User: The target is the addiction module toxin RelE from the PVC group.

Target sequence: MFIKDMLNEELQNSIQIRKDYEQALRNIPKGSLVRKIIGGHEYFYLACRNGSKVQFNYLGKLDKASIDKYDQARIYRARYRKKLSEVDQQIKFIKKALNG

Starting minibinder: NQREFLEEILGILERILRILKAMMSEESFEFSQQNGSYGFSSEEIIRRIEKVEEHIEWVLEQLEEEDEQ

Backbone model:
């Protein structure tokens, strides 16, 4: 009885953690920068995956702060996706323990 | 099999603890107009860590009682 109540509590808390990471991912800009050098000048495109397709949006010249912003967004998206996968796996383990 | 079940529960709690500690130490991604944040405050995450540690201690006590049989 105590273990079942404890597992149900941790299940609800894990679901909330999943929601928090899902929300955080929605707030992070998507896409990866693609740099192209033409005539000694740097120009940037934003490559965004949309399902099975990749769309390229021209951004033009970017200063270092903007480049760093997109690079950090990519790093944090990958980090949060890994955490989301870990949380999903944790939820599965809790549900199995409750059914056992 | 009772020992095996308790060890499974301990594993679940330790994974939860690892996730919570990562949330606590992880720098939030911030955009210019918006601070990224979890749905949990730092105070709530600390409370959750303490609660999970209490649950872990309880499970360890149950495992010790199993060994004494």
């Amino acid at each position: 009885m105590f273990i079942k109540d404890m597992l149900n509590e941790e299940l609800q808390n894990s679901i909330q953690i999943r929601k928090d990471y899902e929300q955080a991912l929605r707030n992070i800009p998507k896409g990866s920068l693609v740099r192209k050098i033409i005539g000694g000048h740097e120009y940037f495109y934003l490559a965004c995956r949309n399902g099975s397709k990749v769309q390229f949006n021209y951004l033009g010249k970017l200063d270092k702060a903007s480049i760093d912003k997109y690079d950090q967004a990519r790093i944090y998206r990958a980090r949060y996706r890994k955490k989301l996968s870990e949380v999903d796996q944790q939820i599965k383990f809790i549900k199995k323990a409750l059914n056992g | 099999n009772q020992r095996e079940f308790l060890e499974e529960i301990l594993g679940i709690l330790e994974r939860i603890l690892r996730i919570l500690k990562a949330m606590m130490s992880e720098e939030s991604f911030e955009f210019s107009q918006q601070n990224g944040s979890y749905g949990f405050s730092s105070e709530e995450i600390i409370r959750r860590i303490e609660k999970v540690e209490e649950h872990i201690e309880w499970v360890l006590e149950q495992l010790e009682e199993e060994d004494e049989q």

Nothing has been assayed; all structures and effects on binding are a model's predictions.

With the starting binder as the reference, which way does affinity move with tyrosine in place of its Ser28 and histidine in place of Arg48?

Expert: Sharply downward, by prediction. Arg48 forms a salt bridge with the target's Glu10 and touches its Asn13, while Ser28 only grazes the target. The candidate cannot be placed reliably, but shorter, mostly neutral histidine probably replaces that bridge poorly.

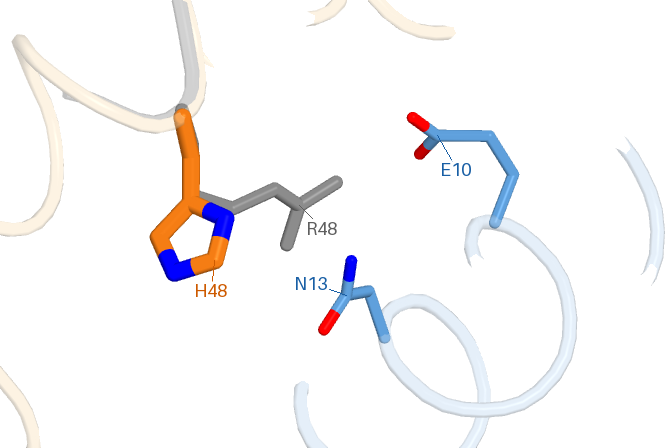
Histidine in place of Arg48, overlaid on the earlier pose near target Glu10 and Asn13, with the old side chain gray, the new orange and target residues blue. Throughout, dashed lines are the polar contacts of just the one model drawn; the text counts only contacts that most of the models share.

User: Is valine in place of Phe5, with threonine in place of Ser28 and methionine in place of Phe40, an upgrade?

Expert: No, a predicted downgrade. Val5 loses phenylalanine's contact with target Ile3, Thr28 finds no lasting partner, and Met40 keeps target Ile17 but drops Gln16. Reduced nonpolar coverage may outweigh the polar contacts gained elsewhere.

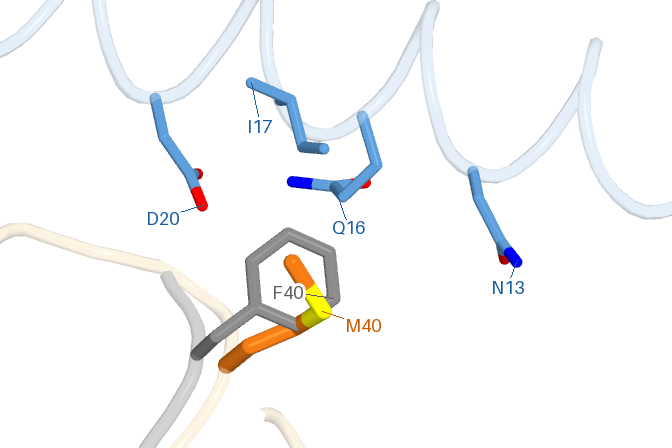
Methionine in place of Phe40, near target Gln16 and Ile17.

User: Say we put in phenylalanine in place of Arg48 and tyrosine in place of Lys51. Gain, loss or no real change?

Expert: A large predicted loss, with no dependable binding arrangement. Both changes remove positive charge facing the target's Glu9 and Glu10, which aromatic rings probably suit poorly.

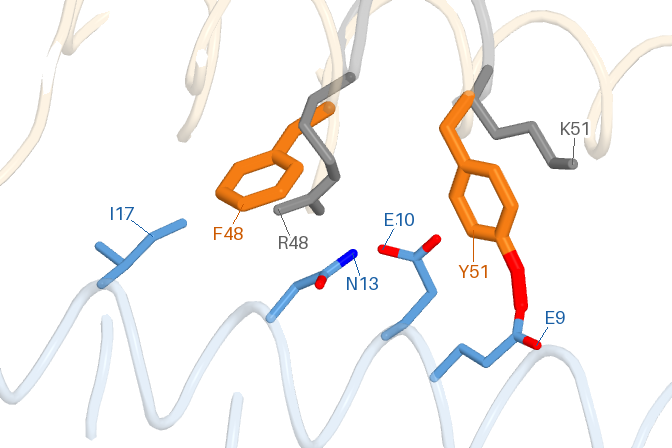
Phenylalanine in place of Arg48 and tyrosine in place of Lys51, near target Glu9 and Glu10.

User: Where does affinity go with isoleucine in place of Leu13, methionine in place of Phe31 and histidine in place of Arg48?

Expert: Far down in the model, leaving the pose uncertain. Leu13 rests against target Met6 in the reference, and Phe31 has no consistent partner. Losing Arg48 is a recurring suspect, though never tested alone.

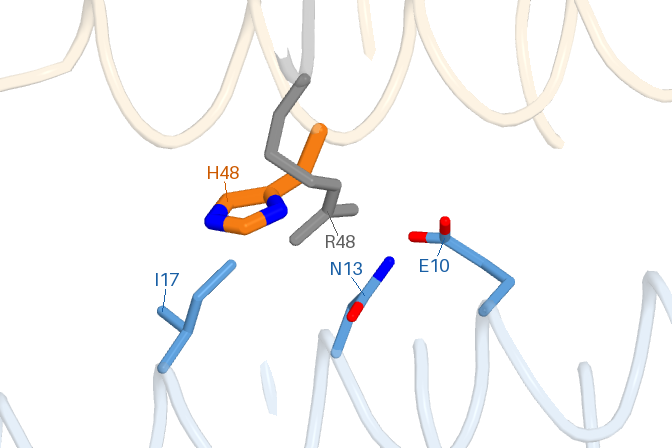
Histidine in place of Arg48, near target Glu10, Asn13 and Ile17.

User: Are lysine in place of Arg15 and glutamine in place of Ala22 an upgrade?

Expert: More of a sidegrade, as predicted. Lys15 still touches target Gln90 but gives up arginine's hydrogen bond to it and the contact with Phe93. Gln22 adds a hydrogen bond to target Lys83, perhaps compensating. The reference stays.

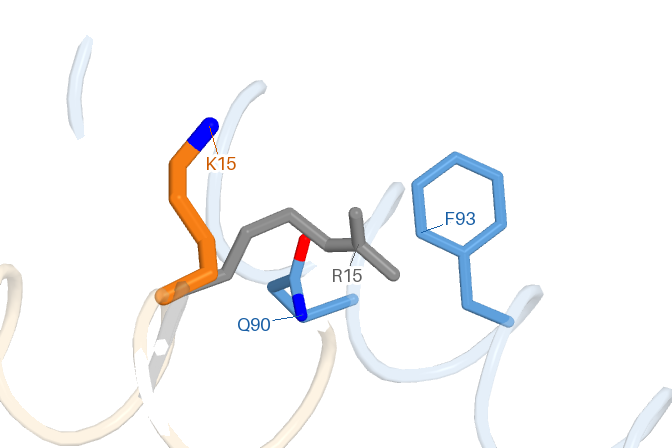
Lysine in place of Arg15, near target Gln90 and Phe93.

User: Suppose we use isoleucine in place of Met23 and tyrosine in place of Phe31. Gain, loss or neither?

Expert: A heavy predicted loss, without a trustworthy pose. Flexible Met23 lies against target Ile17 and Tyr21, and branched isoleucine may fit there badly, though Tyr31 could also contribute.

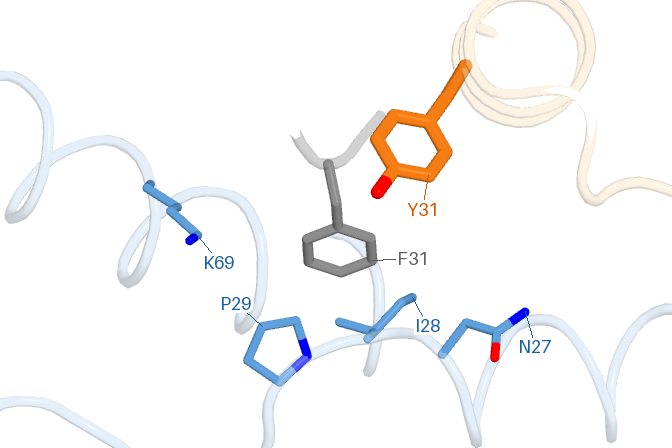
Tyrosine in place of Phe31, overlaid on the earlier pose near target Ile28 and Lys69.

User: Which direction does affinity take with leucine in place of Phe5 and lysine in place of Arg18?

Expert: Downward, the model says. Leu5 still meets target Ile3, and neither residue at binder position 18 holds a contact. The binder's Glu27 loses its backbone hydrogen bond to target Tyr76. The smaller leucine may matter, but the contacts give no clear cause.

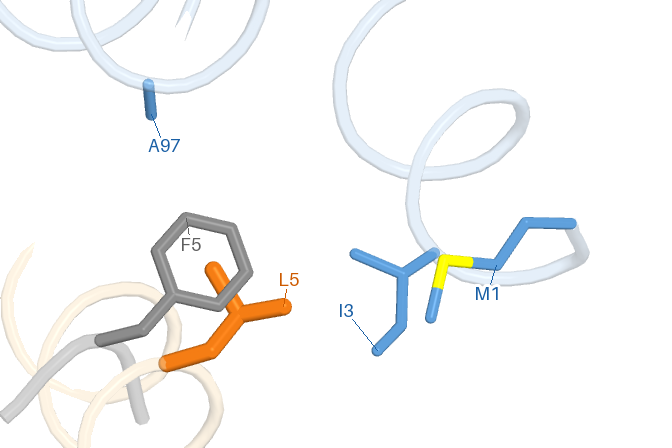
Leucine in place of Phe5, near target Met1, Ile3 and Ala97.

User: Is serine in place of Phe31, with proline in place of Gly39, an upgrade?

Expert: No, a severe predicted downgrade, and the complex is poorly defined. Gly39's backbone hydrogen-bonds to target Asp20. Proline lacks an amide hydrogen and restricts the loop, making it a plausible culprit, although Ser31 is not excluded.

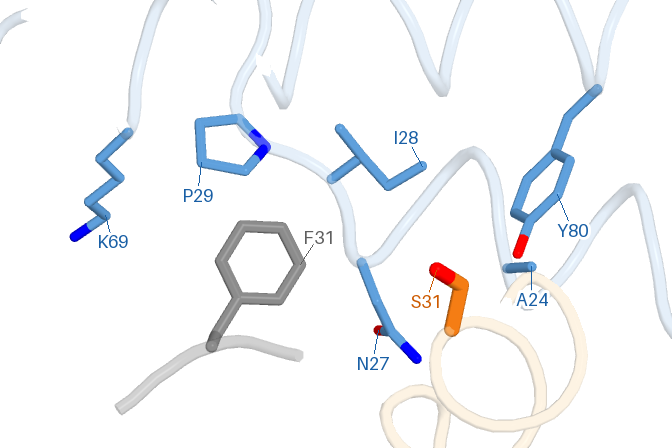
Serine in place of Phe31, overlaid on the earlier pose near target Asn27, Ile28 and Pro29.

User: Say we introduce methionine in place of Phe5 and aspartate in place of Leu20. Gain, loss or no real change?

Expert: A large computed loss, with no convincing placement. The ring against target Ile3 disappears, and a charge replaces a leucine that skims the target's nonpolar Ile17. Aspartate may also destabilize the binder's first helix.

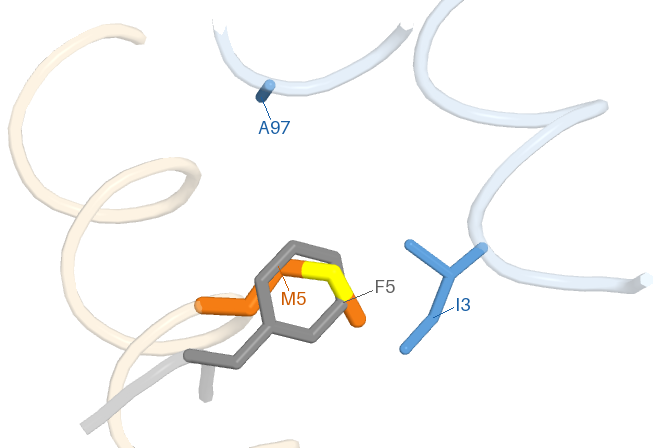
Methionine in place of Phe5, overlaid on the earlier pose near target Ile3 and Ala97.

User: How does affinity move with asparagine in place of Ile16 and tyrosine in place of Phe29?

Expert: Upward, by prediction, so this candidate becomes the reference. Ile16 merely leans on target Glu10 and Gln90, whereas Asn16 hydrogen-bonds to both and to Ser14, suggesting an amide suits this polar spot. Tyr29 does not keep phenylalanine's contacts with target Ile28, Gln72, Ala73 and Tyr76, but the binder's Phe31 now lies there. Neither change is isolated.

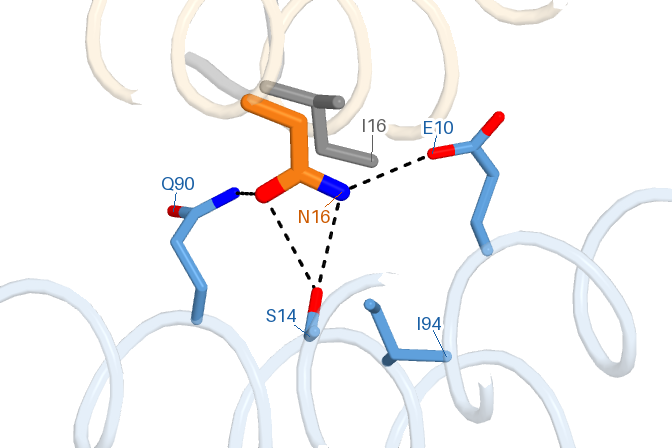
Asparagine in place of Ile16, near target Glu10, Ser14 and Gln90.

User: Do methionine in place of Ile9, glycine in place of Leu13 and methionine in place of Tyr38 make an upgrade?

Expert: No, a modelled downgrade. Met9 adds target Phe93 to its Leu7 contact, and Met38 trades target Asn27 for Tyr21. Gly13, however, abandons target Met6 and hardly reaches Glu10, possibly leaving a gap and loosening the helix.

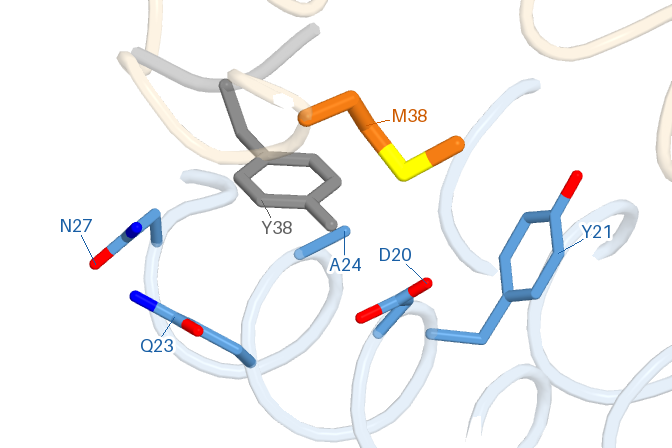
Methionine in place of Tyr38, near target Tyr21, Ala24 and Asn27.

User: Imagine glutamine in place of Ile12, isoleucine in place of Asn16 and isoleucine in place of Tyr38. Gain, loss or neither?

Expert: No real predicted change, so the reference stands. Gln12 keeps only target Phe93, Ile16 exchanges its hydrogen bonds for contact with target Ile17, and Ile38 lets go of target Ala24 and Asn27. New contacts from the binder's Glu8 and Ile9 may compensate, so Asn16 looks dispensable here.

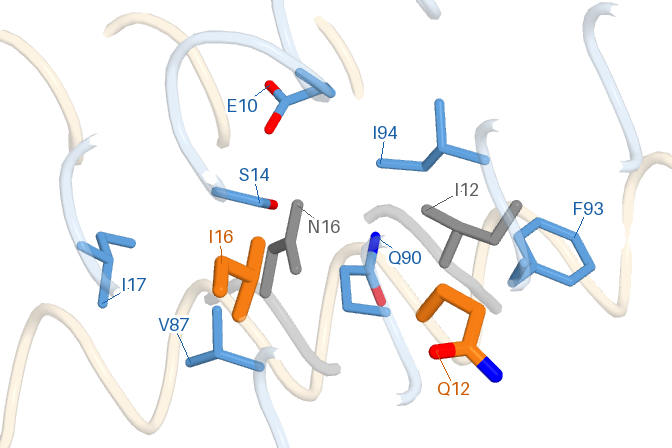
Isoleucine in place of Asn16 and glutamine in place of Ile12, near target Ile17, Gln90 and Phe93.

User: Which way does affinity go with phenylalanine in place of Ser28 and leucine in place of Lys51?

Expert: Steeply downward in the prediction. Phe28 reaches target Tyr21 and Tyr80, and Leu51 touches target Glu9, but the binder shifts and loses contacts at Met23, Tyr38 and Phe40. The ring may be too bulky, and leucine offers the glutamate no countercharge.

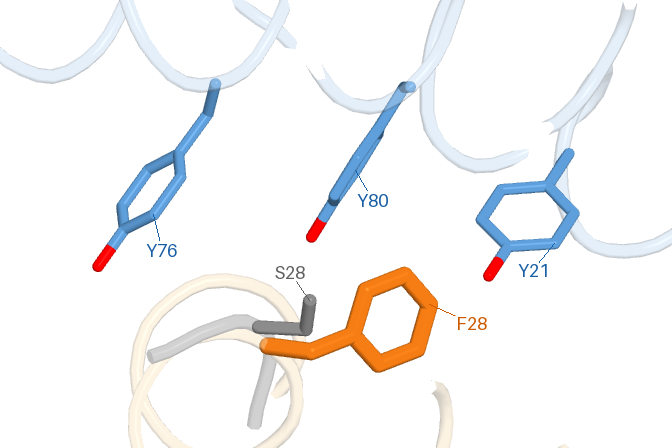
Phenylalanine in place of Ser28, near target Tyr21, Tyr76 and Tyr80.

User: Is arginine in place of Phe31, with isoleucine in place of Tyr38, an upgrade?

Expert: Yes, a predicted upgrade, and the new reference. Arg31 gives up the ring's contacts with target Ile28, Gln72, Ala73 and Tyr76, while Ile38 only brushes target Gln23. Those losses don't explain the gain, though the binder's Glu26 newly hydrogen-bonds to target Tyr21 and touches Tyr76.

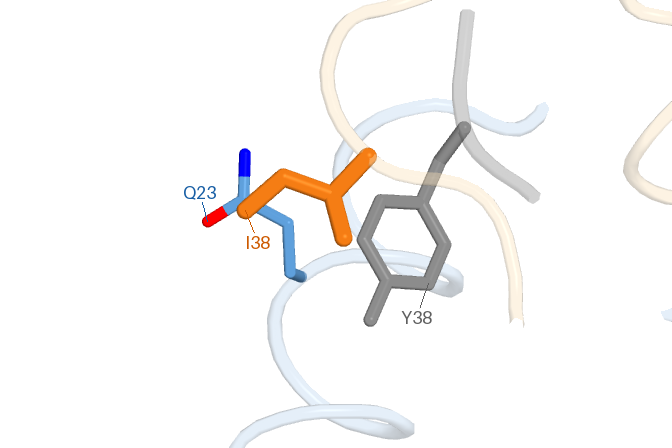
Isoleucine in place of Tyr38 near target Gln23, with the old binder overlaid on the new pose.

User: Say we engineer asparagine in place of Ile12, glutamate in place of Ala22 and arginine in place of Lys51. Gain, loss or no real change?

Expert: A predicted gain, and all three carry forward. Asn12 drops target Ile94 but keeps Phe93 and hydrogen-bonds to both the side chain and backbone of Gln90. Glu22 forms a salt bridge with target Lys83, despite the like-charged Glu86 nearby, and Arg51 forms one with target Glu9. Better polar pairing probably helps, even as the binder's Asn16 loses its bonds to target Glu10 and Ser14.

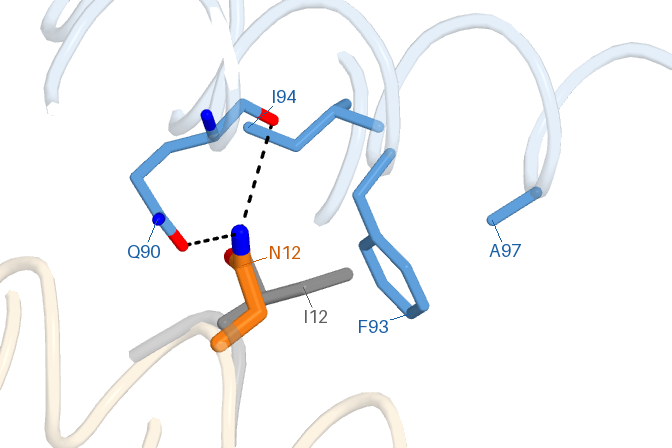
Asparagine in place of Ile12, near target Gln90, Phe93 and Ile94.

User: Where does affinity head with glutamine in place of Arg15 and leucine in place of Glu26?

Expert: Far downward, as modelled. Gln15 loses the hydrogen bond to target Gln90. Leu26 nestles among target Tyr21, Tyr76 and Tyr80, but target Lys83 loses its salt bridges to both binder positions 22 and 26. The added packing apparently cannot make up for that.

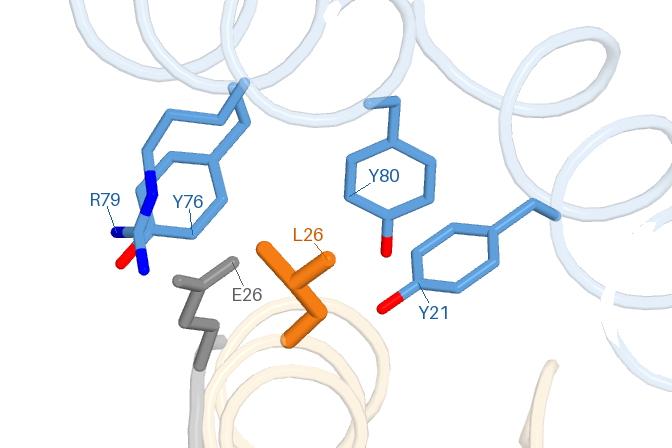
Leucine in place of Glu26 near target Tyr21, Tyr76 and Tyr80, with the old binder overlaid on the new pose.

User: Are glycine in place of Glu8, glutamine in place of Ile19 and glutamate in place of Ser32 an upgrade?

Expert: No, a large predicted downgrade. Gly8 and Glu32 largely lose contact with target Phe93 and Tyr76, respectively. Gln19 bonds to the backbone of target Lys83 but leaves Glu86 and Val87. The combined loss of packing is a likely cause.

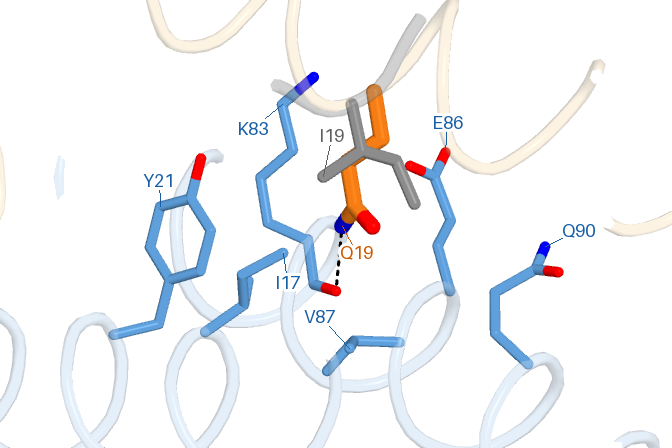
Glutamine in place of Ile19, near target Lys83, Glu86 and Val87.

User: Suppose we have tyrosine in place of Glu26 and valine in place of Ser32. Gain, loss or neither?

Expert: A computed loss. Val32 keeps target Tyr76 and adds Gln72, but Tyr26 forfeits the salt bridge with target Lys83 and finds no replacement. That again suggests the negative charge matters.

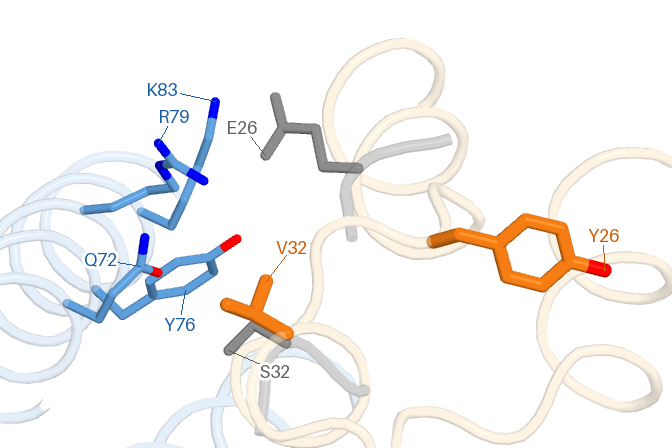
Valine in place of Ser32 and tyrosine in place of Glu26, near target Gln72, Tyr76 and Lys83.

User: Which direction does affinity move with phenylalanine in place of Leu20 and leucine in place of Met23?

Expert: Strongly downward, by prediction. Phe20 adds target Asn13 to its Ile17 contact, while Leu23 keeps target Tyr21 but loses Asp20. The binder's Glu26 bridge and Phe40's contacts with target Tyr21 and Tyr80 also go, suggesting the altered shapes disturb their neighbors.

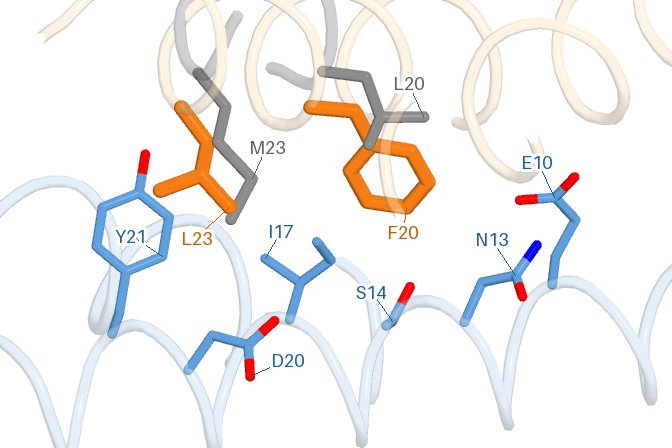
Leucine in place of Met23 and phenylalanine in place of Leu20, near target Ile17, Asp20 and Tyr21.

User: Which design comes out best, and what does this target want?

Expert: The best carries Asn12, Asn16, Glu22, Tyr29, Arg31, Ile38 and Arg51, and is predicted to bind far better than the start, with a confidently modelled interface.

Final sequence: NQREFLEEILGNLERNLRILKEMMSEESYERSQQNGSIGFSSEEIIRRIERVEEHIEWVLEQLEEEDEQ

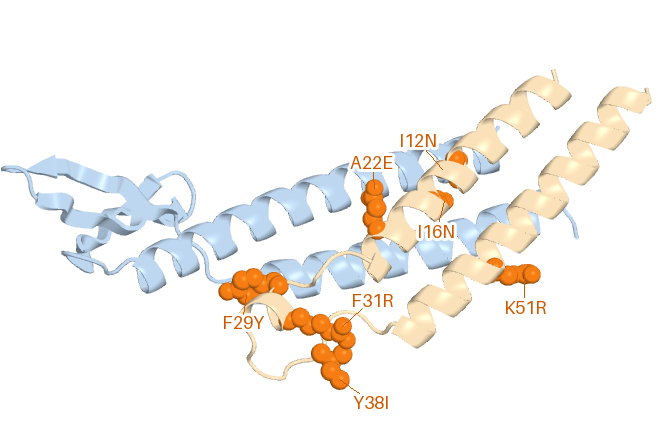
The final complex, with the target pale blue, the binder pale orange and changed side chains as orange spheres.

The predictions favor nonpolar binder residues along the first helix: Phe5, Ile9 and Leu13 over the target's Ile3, Leu7 and Met6, then Ile19, Leu20 and Met23 against its Val87, Ile17 and Tyr21. The binder's Trp58 covers the target's N-terminus and Phe40 meets its Tyr21 and Tyr80. In this final model, the binder's Tyr29 also lies against target Ile28, Tyr76 and Tyr80.

They also favor matched polar partners: the binder's Asn12 and Arg15 bonding to target Gln90, Glu22 and Glu26 pairing with target Lys83, Arg51 with target Glu9, and Arg48 with an acidic residue, now target Asp20.

Because changes came in groups, individual blame is uncertain. Still, the predictions argue against removing the binder's charges at 26, 48 and 51, putting rings at 28, replacing Phe5, Leu20 or Met23, and introducing glycine into the first helix or proline at 39.